# Reading a Nanobody Interface with a HicA Toxin

The target is a bacterial HicA family toxin from a type II toxin-antitoxin system: MARLPVCSGEEAVRAFVRAGWQLARQKGSHLSLTKPGNPNVLTVPLHRELDRGLLRALIRKAGLTVEEFEKLLR

The starting binder is a 118-residue nanobody: QVKLEESGGGLVQAGGSLRLSCAASGRTSGIVLMGWFRQTPGKERELVAAITWRLGITHYADSVKGRFTISRDNAKSTVYLQMNSLKPEDTAVYYCAAKLDGDPRQYWGPGTQVTVSS

This is the structural model for those sequences.
Amino acid sequence: MARLPVCSGEEAVRAFVRAGWQLARQKGSHLSLTKPGNPNVLTVPLHRELDRGLLRALIRKAGLTVEEFEKLLR
Amino acid sequence: QVKLEESGGGLVQAGGSLRLSCAASGRTSGIVLMGWFRQTPGKERELVAAITWRLGITHYADSVKGRFTISRDNAKSTVYLQMNSLKPEDTAVYYCAAKLDGDPRQYWGPGTQVTVSS
Repeated sequence: MARLPVCSGEEAVRAFVRAGWQLARQKGSHLSLTKPGNPNVLTVPLHRELDRGLLRALIRKAGLTVEEFEKLLR
Repeated sequence: QVKLEESGGGLVQAGGSLRLSCAASGRTSGIVLMGWFRQTPGKERELVAAITWRLGITHYADSVKGRFTISRDNAKSTVYLQMNSLKPEDTAVYYCAAKLDGDPRQYWGPGTQVTVSS
């Protein structure tokens, strides 16, 4: 099992977009993403370093493993 | 602790174009998001476009998609809004906005008037 990477909100958004998620809404420093056929909404704060618990929850909501997410950060 | 100053507003005929600029000064190293809002009298400010600062990820209101383009120049701490195919309903005061990492406040410029005549 790959270790959870340290990343920024922007980096996480880019990784989720690479996984097929689409920017749907901006409110304050938060971006919300949706994916066709998926009922979940990913809400990502644009912090320079995301809270690790939040990042793990977002990755799970996105239907990704940590390994898949890490590859999308590159 | 950032100051925002818009420029480029004015009067333009329908179908025309304008380019707005917003320069940030002060402690700009913390900027994570910049964008443009607009407001007509008696209505709330509405988001027009936003751009993330480091990676340049953009988002647009449905009403301006395909007509407006947001961009930024990190070296100049400046965000731009290219406004094409302007319509009378685009008439508003346009406000530059910024969010800084770790600061709950949203910073605003004083606004610039855009007037689109038919």

The site spans a target helix carrying Glu10, Glu11, Val13 and Arg14, a strand from Leu23 to Gln26, and loops around Ser29 and Leu46. Numbering runs sequentially along each chain, not by an antibody scheme.

Every replacement is made in the binder, on the best design so far, which we call the baseline. All structures and outcomes here are computed, and none has been measured in an experiment.

## Thr52→Val

Thr52, in CDR2, hydrogen-bonds to target Glu10 and packs against it and Leu46. Does Thr52→Val impair binding?

Prediction: Yes, severely. No reliable bound structure emerges. Valine is about threonine's size but has no hydroxyl, which suggests that the hydrogen bond matters.

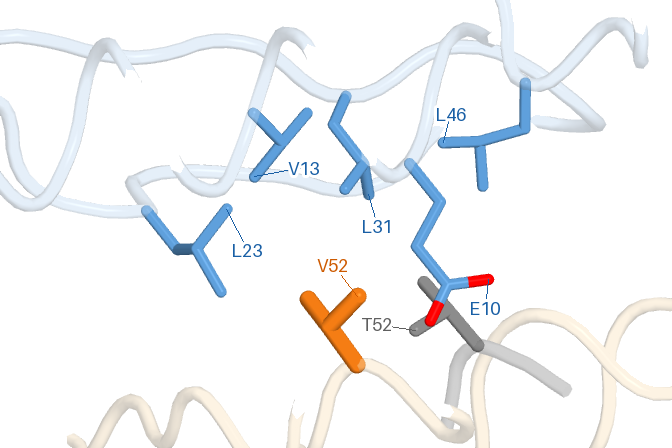
Thr52→Val near target Glu10 and Leu46, with the old side chain gray, the new one orange and target residues blue. Dashes in these pictures mark polar contacts in a single prediction; the description keeps to bonds found in a majority of the models.

## Leu33→Asn + Arg54→Tyr + Ile57→Arg

Leu33, in CDR1, touches target Gln26 and Leu46. In CDR2, Arg54 forms a salt bridge with target Glu11, and Ile57 rests on target Val13, Arg14 and Leu23. Is this design likely to gain or lose affinity?

Prediction: Likely to lose a great deal. The binder cannot be placed with confidence. Giving up two hydrophobic side chains and a charge pair may be responsible, though we cannot apportion the blame.

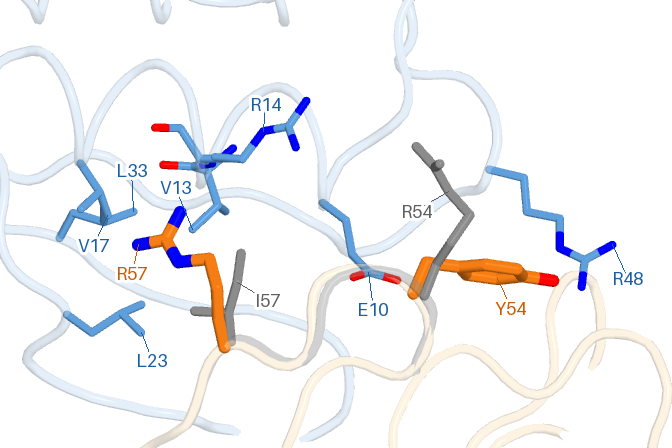
Arg54→Tyr and Ile57→Arg laid onto the baseline's pose, near target Glu10, Val13, Arg14 and Leu23.

## Thr52→Ile

Return to Thr52, the hydrogen-bond partner of target Glu10. Does isoleucine here leave binding intact?

Prediction: No, it greatly impairs binding. No convincing complex forms. As with valine, nonpolar bulk seems a poor substitute for a hydroxyl beside the glutamate.

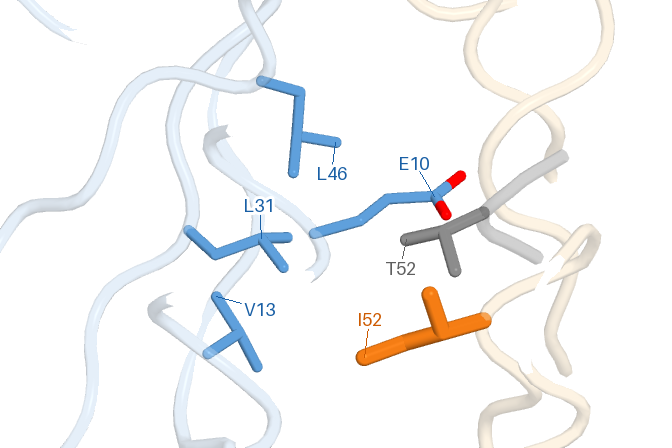
Thr52→Ile among target Glu10, Val13, Leu31 and Leu46.

## Val32→Phe + Lys99→Asn

Val32, in CDR1, touches target Leu46, while Lys99, in CDR3, lies against target Ser29. Should we consider this a gain-of-binding design?

Prediction: No, it loses heavily. Its position on the target is uncertain, so there are no contacts to show whether the larger ring, the shorter amide or both are at fault.

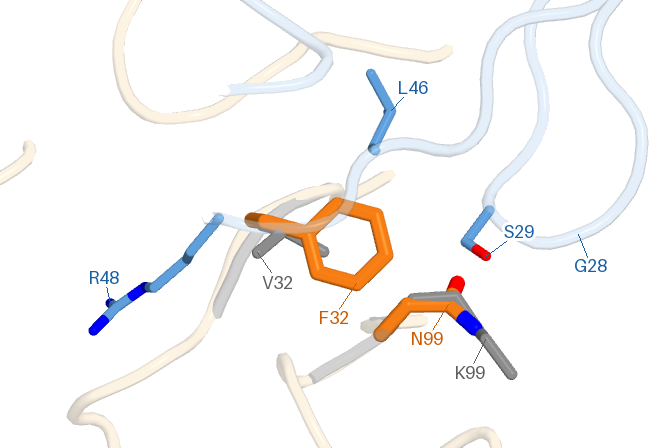
Val32→Phe + Lys99→Asn laid onto the baseline's pose, near target Gly28, Ser29, Leu46 and Arg48.

## Leu55→Phe

Leu55, in CDR2, lies across target Glu10, Glu11 and Arg14, with its backbone hydrogen-bonded to Glu10. Is binding diminished with phenylalanine?

Prediction: No; it is enhanced, and this becomes the baseline. Phe55 keeps the same partners, although binder Thr52 loses its contact with target Leu46. The ring may cover the carbon stretches of those charged side chains more fully.

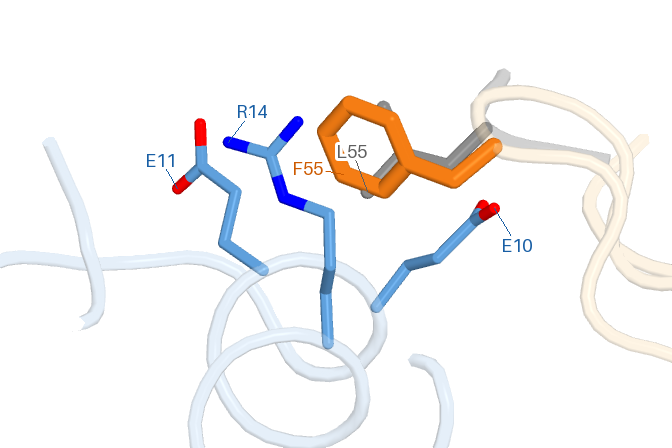
Leu55→Phe beside target Glu10, Glu11 and Arg14.

## Trp53→Arg + Phe55→Arg

Trp53, in CDR2, only grazes target Glu10, while Phe55 covers the target helix. Do two arginines impair binding?

Prediction: Yes, badly. No dependable binding mode appears. Positive charge might seem suited to the nearby glutamates, but losing the aromatic surfaces perhaps outweighs any attraction.

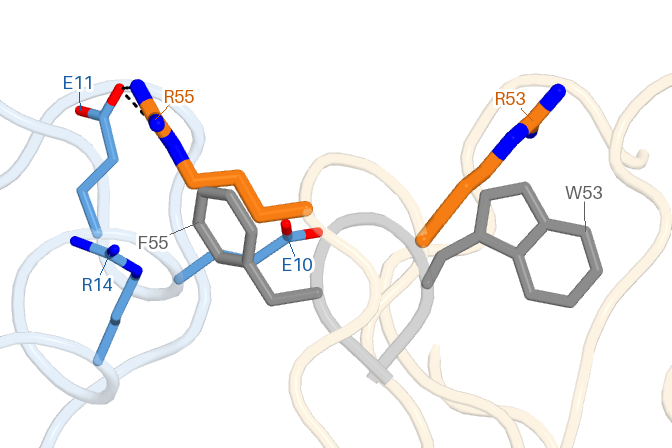
Trp53→Arg + Phe55→Arg near target Glu10, Glu11 and Arg14.

## Phe55→Glu

Now take Phe55 alone, resting on target Glu10, Glu11 and Arg14. Is glutamate likely to raise or lower affinity?

Prediction: Likely to lower it sharply. The complex is again poorly defined. Glutamate offers less nonpolar surface and is probably repelled by the two target glutamates.

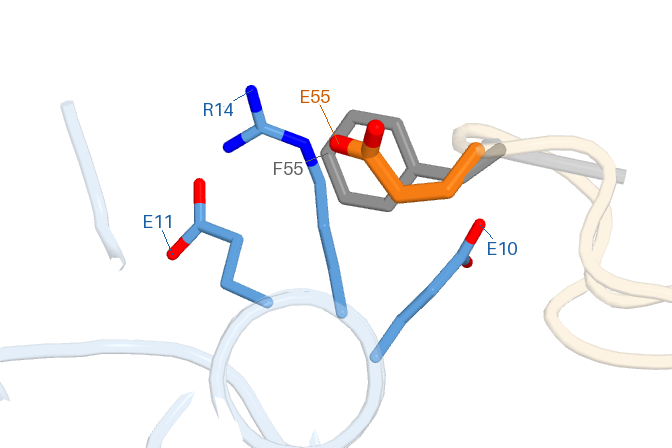
Phe55→Glu beside target Glu10, Glu11 and Arg14.

## Val32→Phe

Val32 sits against target Leu46. Does its replacement by phenylalanine, this time alone, leave binding intact?

Prediction: No, binding is much weaker. Phe32 reaches target Ser29 as well as Leu46, but binder Asp101 loses its hydrogen bond to the backbone of target Arg48. The ring may disturb the fit of CDR3, so an added contact need not be a gain.

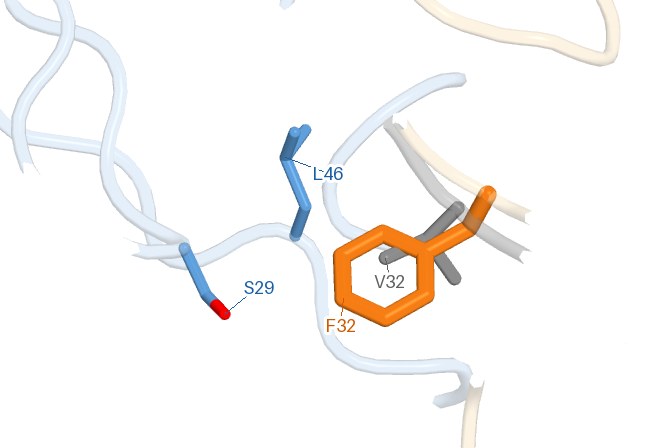
Val32→Phe beside target Ser29 and Leu46.

## Lys99→His + Gly102→Arg + Gln106→Glu

All three positions lie in CDR3. In the baseline, Lys99 touches target Gly28 and Ser29, while Gly102 and Gln106 make no lasting contact. Does this count as a gain-of-binding design?

Prediction: Yes, it gains greatly, and all three replacements enter the baseline. His99 keeps the old contacts and hydrogen-bonds to target Gln26. Arg102 lies against target His47 and hydrogen-bonds to the backbone of Glu49. Glu106 merely brushes target Gly28, and binder Arg54 stops packing against target Glu11 but keeps the salt bridge. The new hydrogen bonds plausibly anchor CDR3, though no replacement is tested alone.

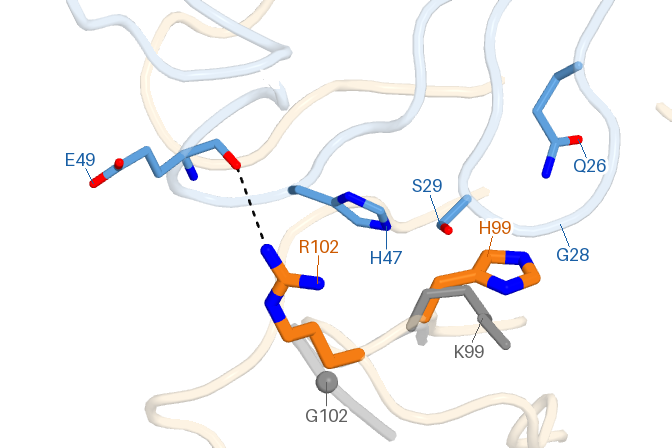
Lys99→His and Gly102→Arg with target Gln26, Gly28, Ser29, His47 and Glu49.

## Gly30→Lys

Gly30, in CDR1, scarcely reaches target Arg48. Is binding diminished with lysine here?

Prediction: No, it is about the same, and the baseline keeps glycine. Lys30 also just skims target Arg48, so the position is probably too peripheral to matter much.

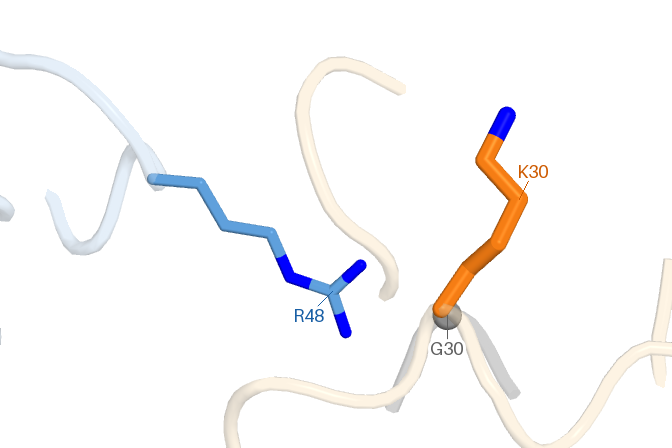
Gly30→Lys near target Arg48.

## Thr52→Pro + Arg54→Leu

Thr52 hydrogen-bonds to target Glu10, and Arg54 pairs with target Glu11. Do these replacements impair binding?

Prediction: Yes, strongly. Pro52 packs against target Glu10 and Leu46, Leu54 keeps a backbone bond to Glu10, and the backbones of binder Trp53 and Gly56 now bond to it too. These apparently cannot make up for losing the hydroxyl and the salt bridge together.

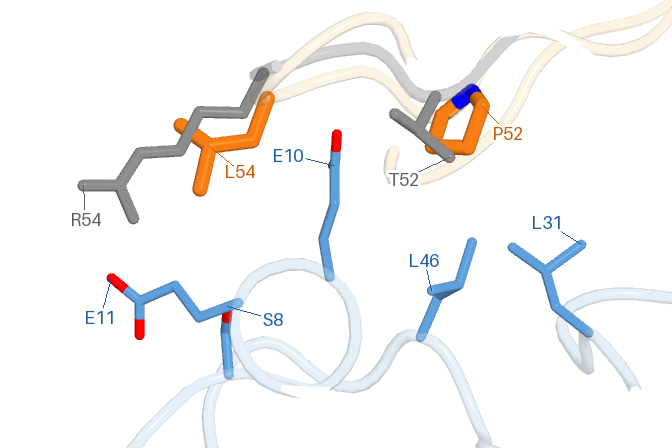
Thr52→Pro + Arg54→Leu near target Glu10, Glu11 and Leu46.

## Thr52→Ser + Arg102→Tyr

Thr52 holds target Glu10, while Arg102 meets target His47 and the backbone of Glu49. Should we expect affinity to rise or fall?

Prediction: It is likely to fall steeply. Yet both new residues keep those interactions. Binder Leu33 even gains contact with target Leu31, and binder Asp101 forms a salt bridge with target Arg48. The contacts do not explain this loss.

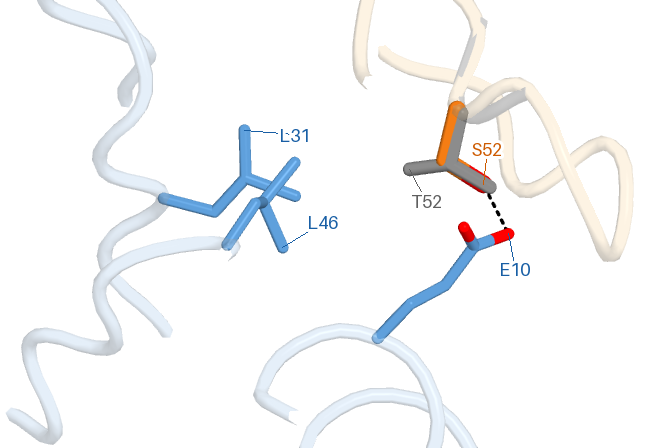
Thr52→Ser beside target Glu10, Leu31 and Leu46.

## Leu33→Met + Trp53→His + Phe55→Lys

Leu33 touches target Gln26 and Leu46, Trp53 grazes target Glu10, and Phe55 covers target Glu10, Glu11 and Arg14. Does this combination leave binding intact?

Prediction: No, it impairs binding severely. Met33 adds contacts with target Ser29 and Leu31, and His53 stays marginal, but Lys55 loses target Glu11 and Arg14. Poorer coverage of the helix is a plausible cause, consistent with the other charged residues tried at 55.

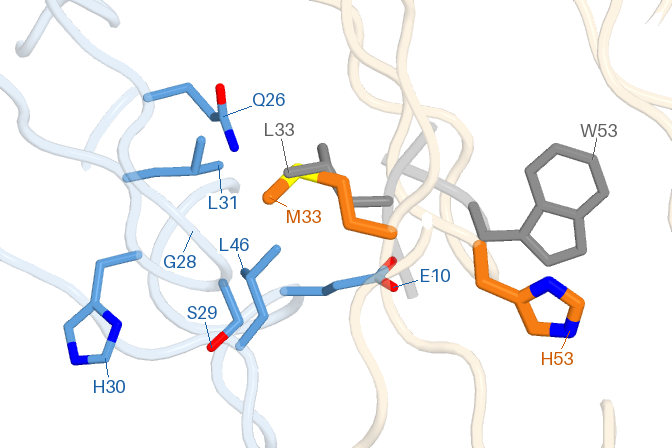
Leu33→Met and Trp53→His with target Glu10, Gln26, Ser29, Leu31 and Leu46.

## Phe55→Leu + His59→Leu

Phe55 rests on the target helix. His59, in CDR2, currently touches target Leu23 and Ala24 and hydrogen-bonds to the Leu23 backbone. Should we call this a gain-of-binding design?

Prediction: Yes, it gains binding, and both leucines are carried forward. Leu55 retains the helix contacts. Leu59 gives up the hydrogen bond but lies along target Leu23, Ala24, Arg25 and Gln26. Since leucine earlier trailed phenylalanine at 55, this broader packing is the likelier explanation, although His59→Leu is never tested alone.

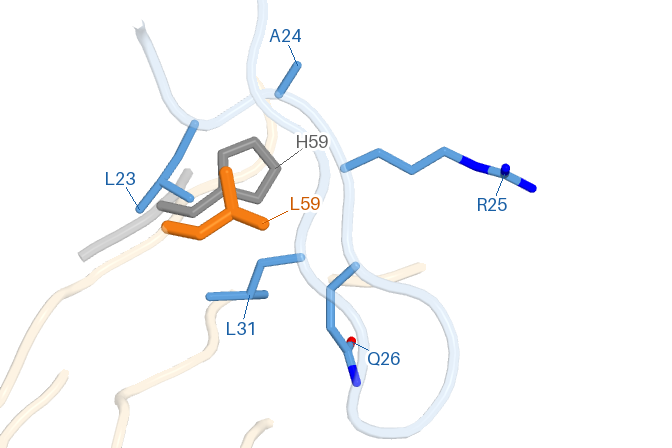
His59→Leu beside target Leu23, Ala24, Arg25 and Gln26.

## Gly56→Arg

Gly56, in CDR2, makes only glancing contact with target Glu10. Is binding diminished with arginine?

Prediction: No, it is essentially unchanged, and the baseline stands. Arg56 hardly meets target Glu10 either, so its charge presumably finds no useful partner.

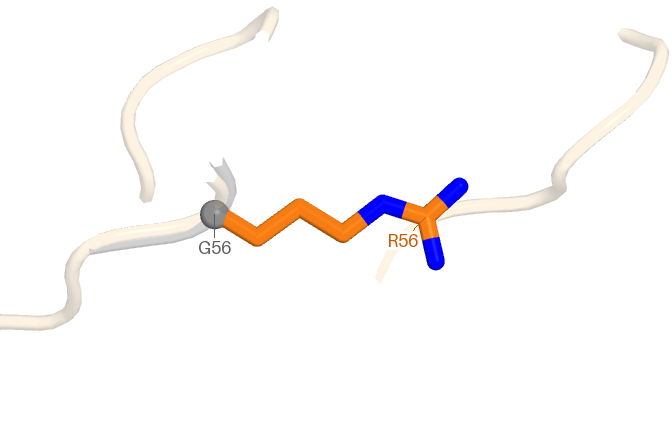
Gly56→Arg, with no target residue close enough to be drawn.

## Thr52→Tyr + His99→Tyr + Arg102→Asn

These three binder residues hydrogen-bond to target Glu10, Gln26 and the Glu49 backbone, respectively. Does replacing them impair binding?

Prediction: Yes, drastically. No trustworthy arrangement of the two proteins results. The tyrosines may be too bulky and the asparagine too short, but their effects cannot be separated.

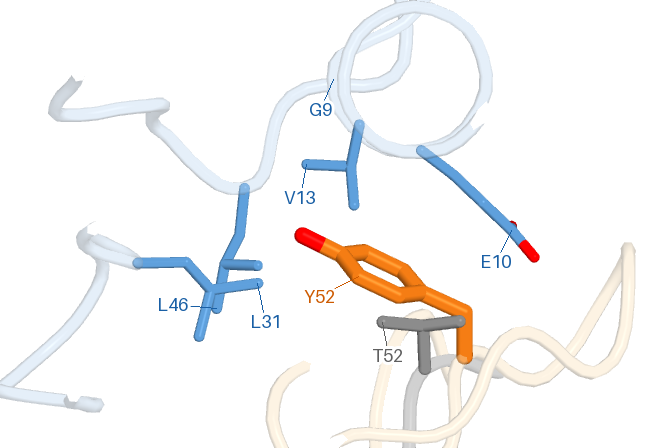
Thr52→Tyr among target Glu10, Val13, Leu31 and Leu46.

## Leu59→His + His99→Asn + Arg102→Tyr

Leu59 lines the target strand, while His99 and Arg102 bond to target Gln26 and the Glu49 backbone. Is affinity likely to be gained or lost?

Prediction: Likely lost, by a wide margin. His59 touches only target Leu23 and Ala24. Asn99 and Tyr102 keep their packing but lose both hydrogen bonds, and binder Asp101 trades packing against target Arg48 for a hydrogen bond to His47. A looser hold on both strand and loop probably contributes.

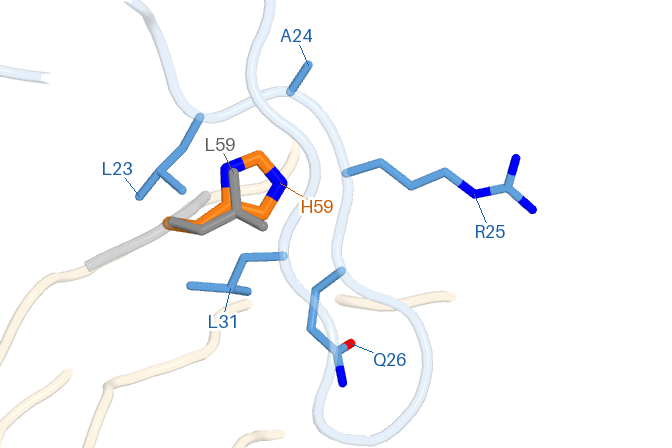
Leu59→His beside target Leu23, Ala24, Arg25 and Gln26.

## What the predictions favor

The best design overall carries His59→Leu + Lys99→His + Gly102→Arg + Gln106→Glu, with position 55 back at its original leucine. It is predicted to bind far better than the starting nanobody, through a confidently modelled interface.

Its sequence is: QVKLEESGGGLVQAGGSLRLSCAASGRTSGIVLMGWFRQTPGKERELVAAITWRLGITLYADSVKGRFTISRDNAKSTVYLQMNSLKPEDTAVYYCAAHLDRDPREYWGPGTQVTVSS

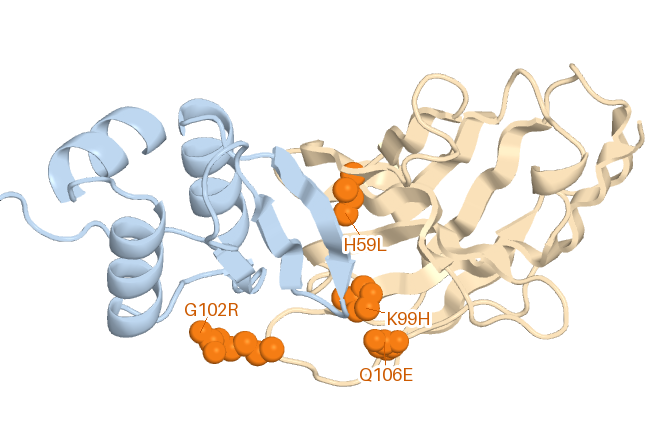
The final complex, with the target pale blue, the binder pale orange and side chains that differ from the start as orange spheres.

Against the target helix, the predictions favor binder Thr52, whose hydroxyl meets target Glu10, and a hydrophobic leucine or phenylalanine at 55. The best design also keeps Arg54 paired with target Glu11 and Ile57 against target Val13 and Arg14, though neither is changed alone.

Elsewhere they favor aliphatic side chains on the binder: Leu59 along the target strand, and Val32 and Leu33 against target Leu46. In CDR3 they favor hydrogen-bonding side chains, with His99 reaching target Gln26, and Asp101 and Arg102 reaching the target backbone at Arg48 and Glu49. The support for 59, 99 and 102 comes from combined replacements.

The predictions argue against a nonpolar residue at binder position 52, a charge at 55 and a bulky ring at 32. Adding positive charge at the fringe, at 30 or 56, brings no expected benefit.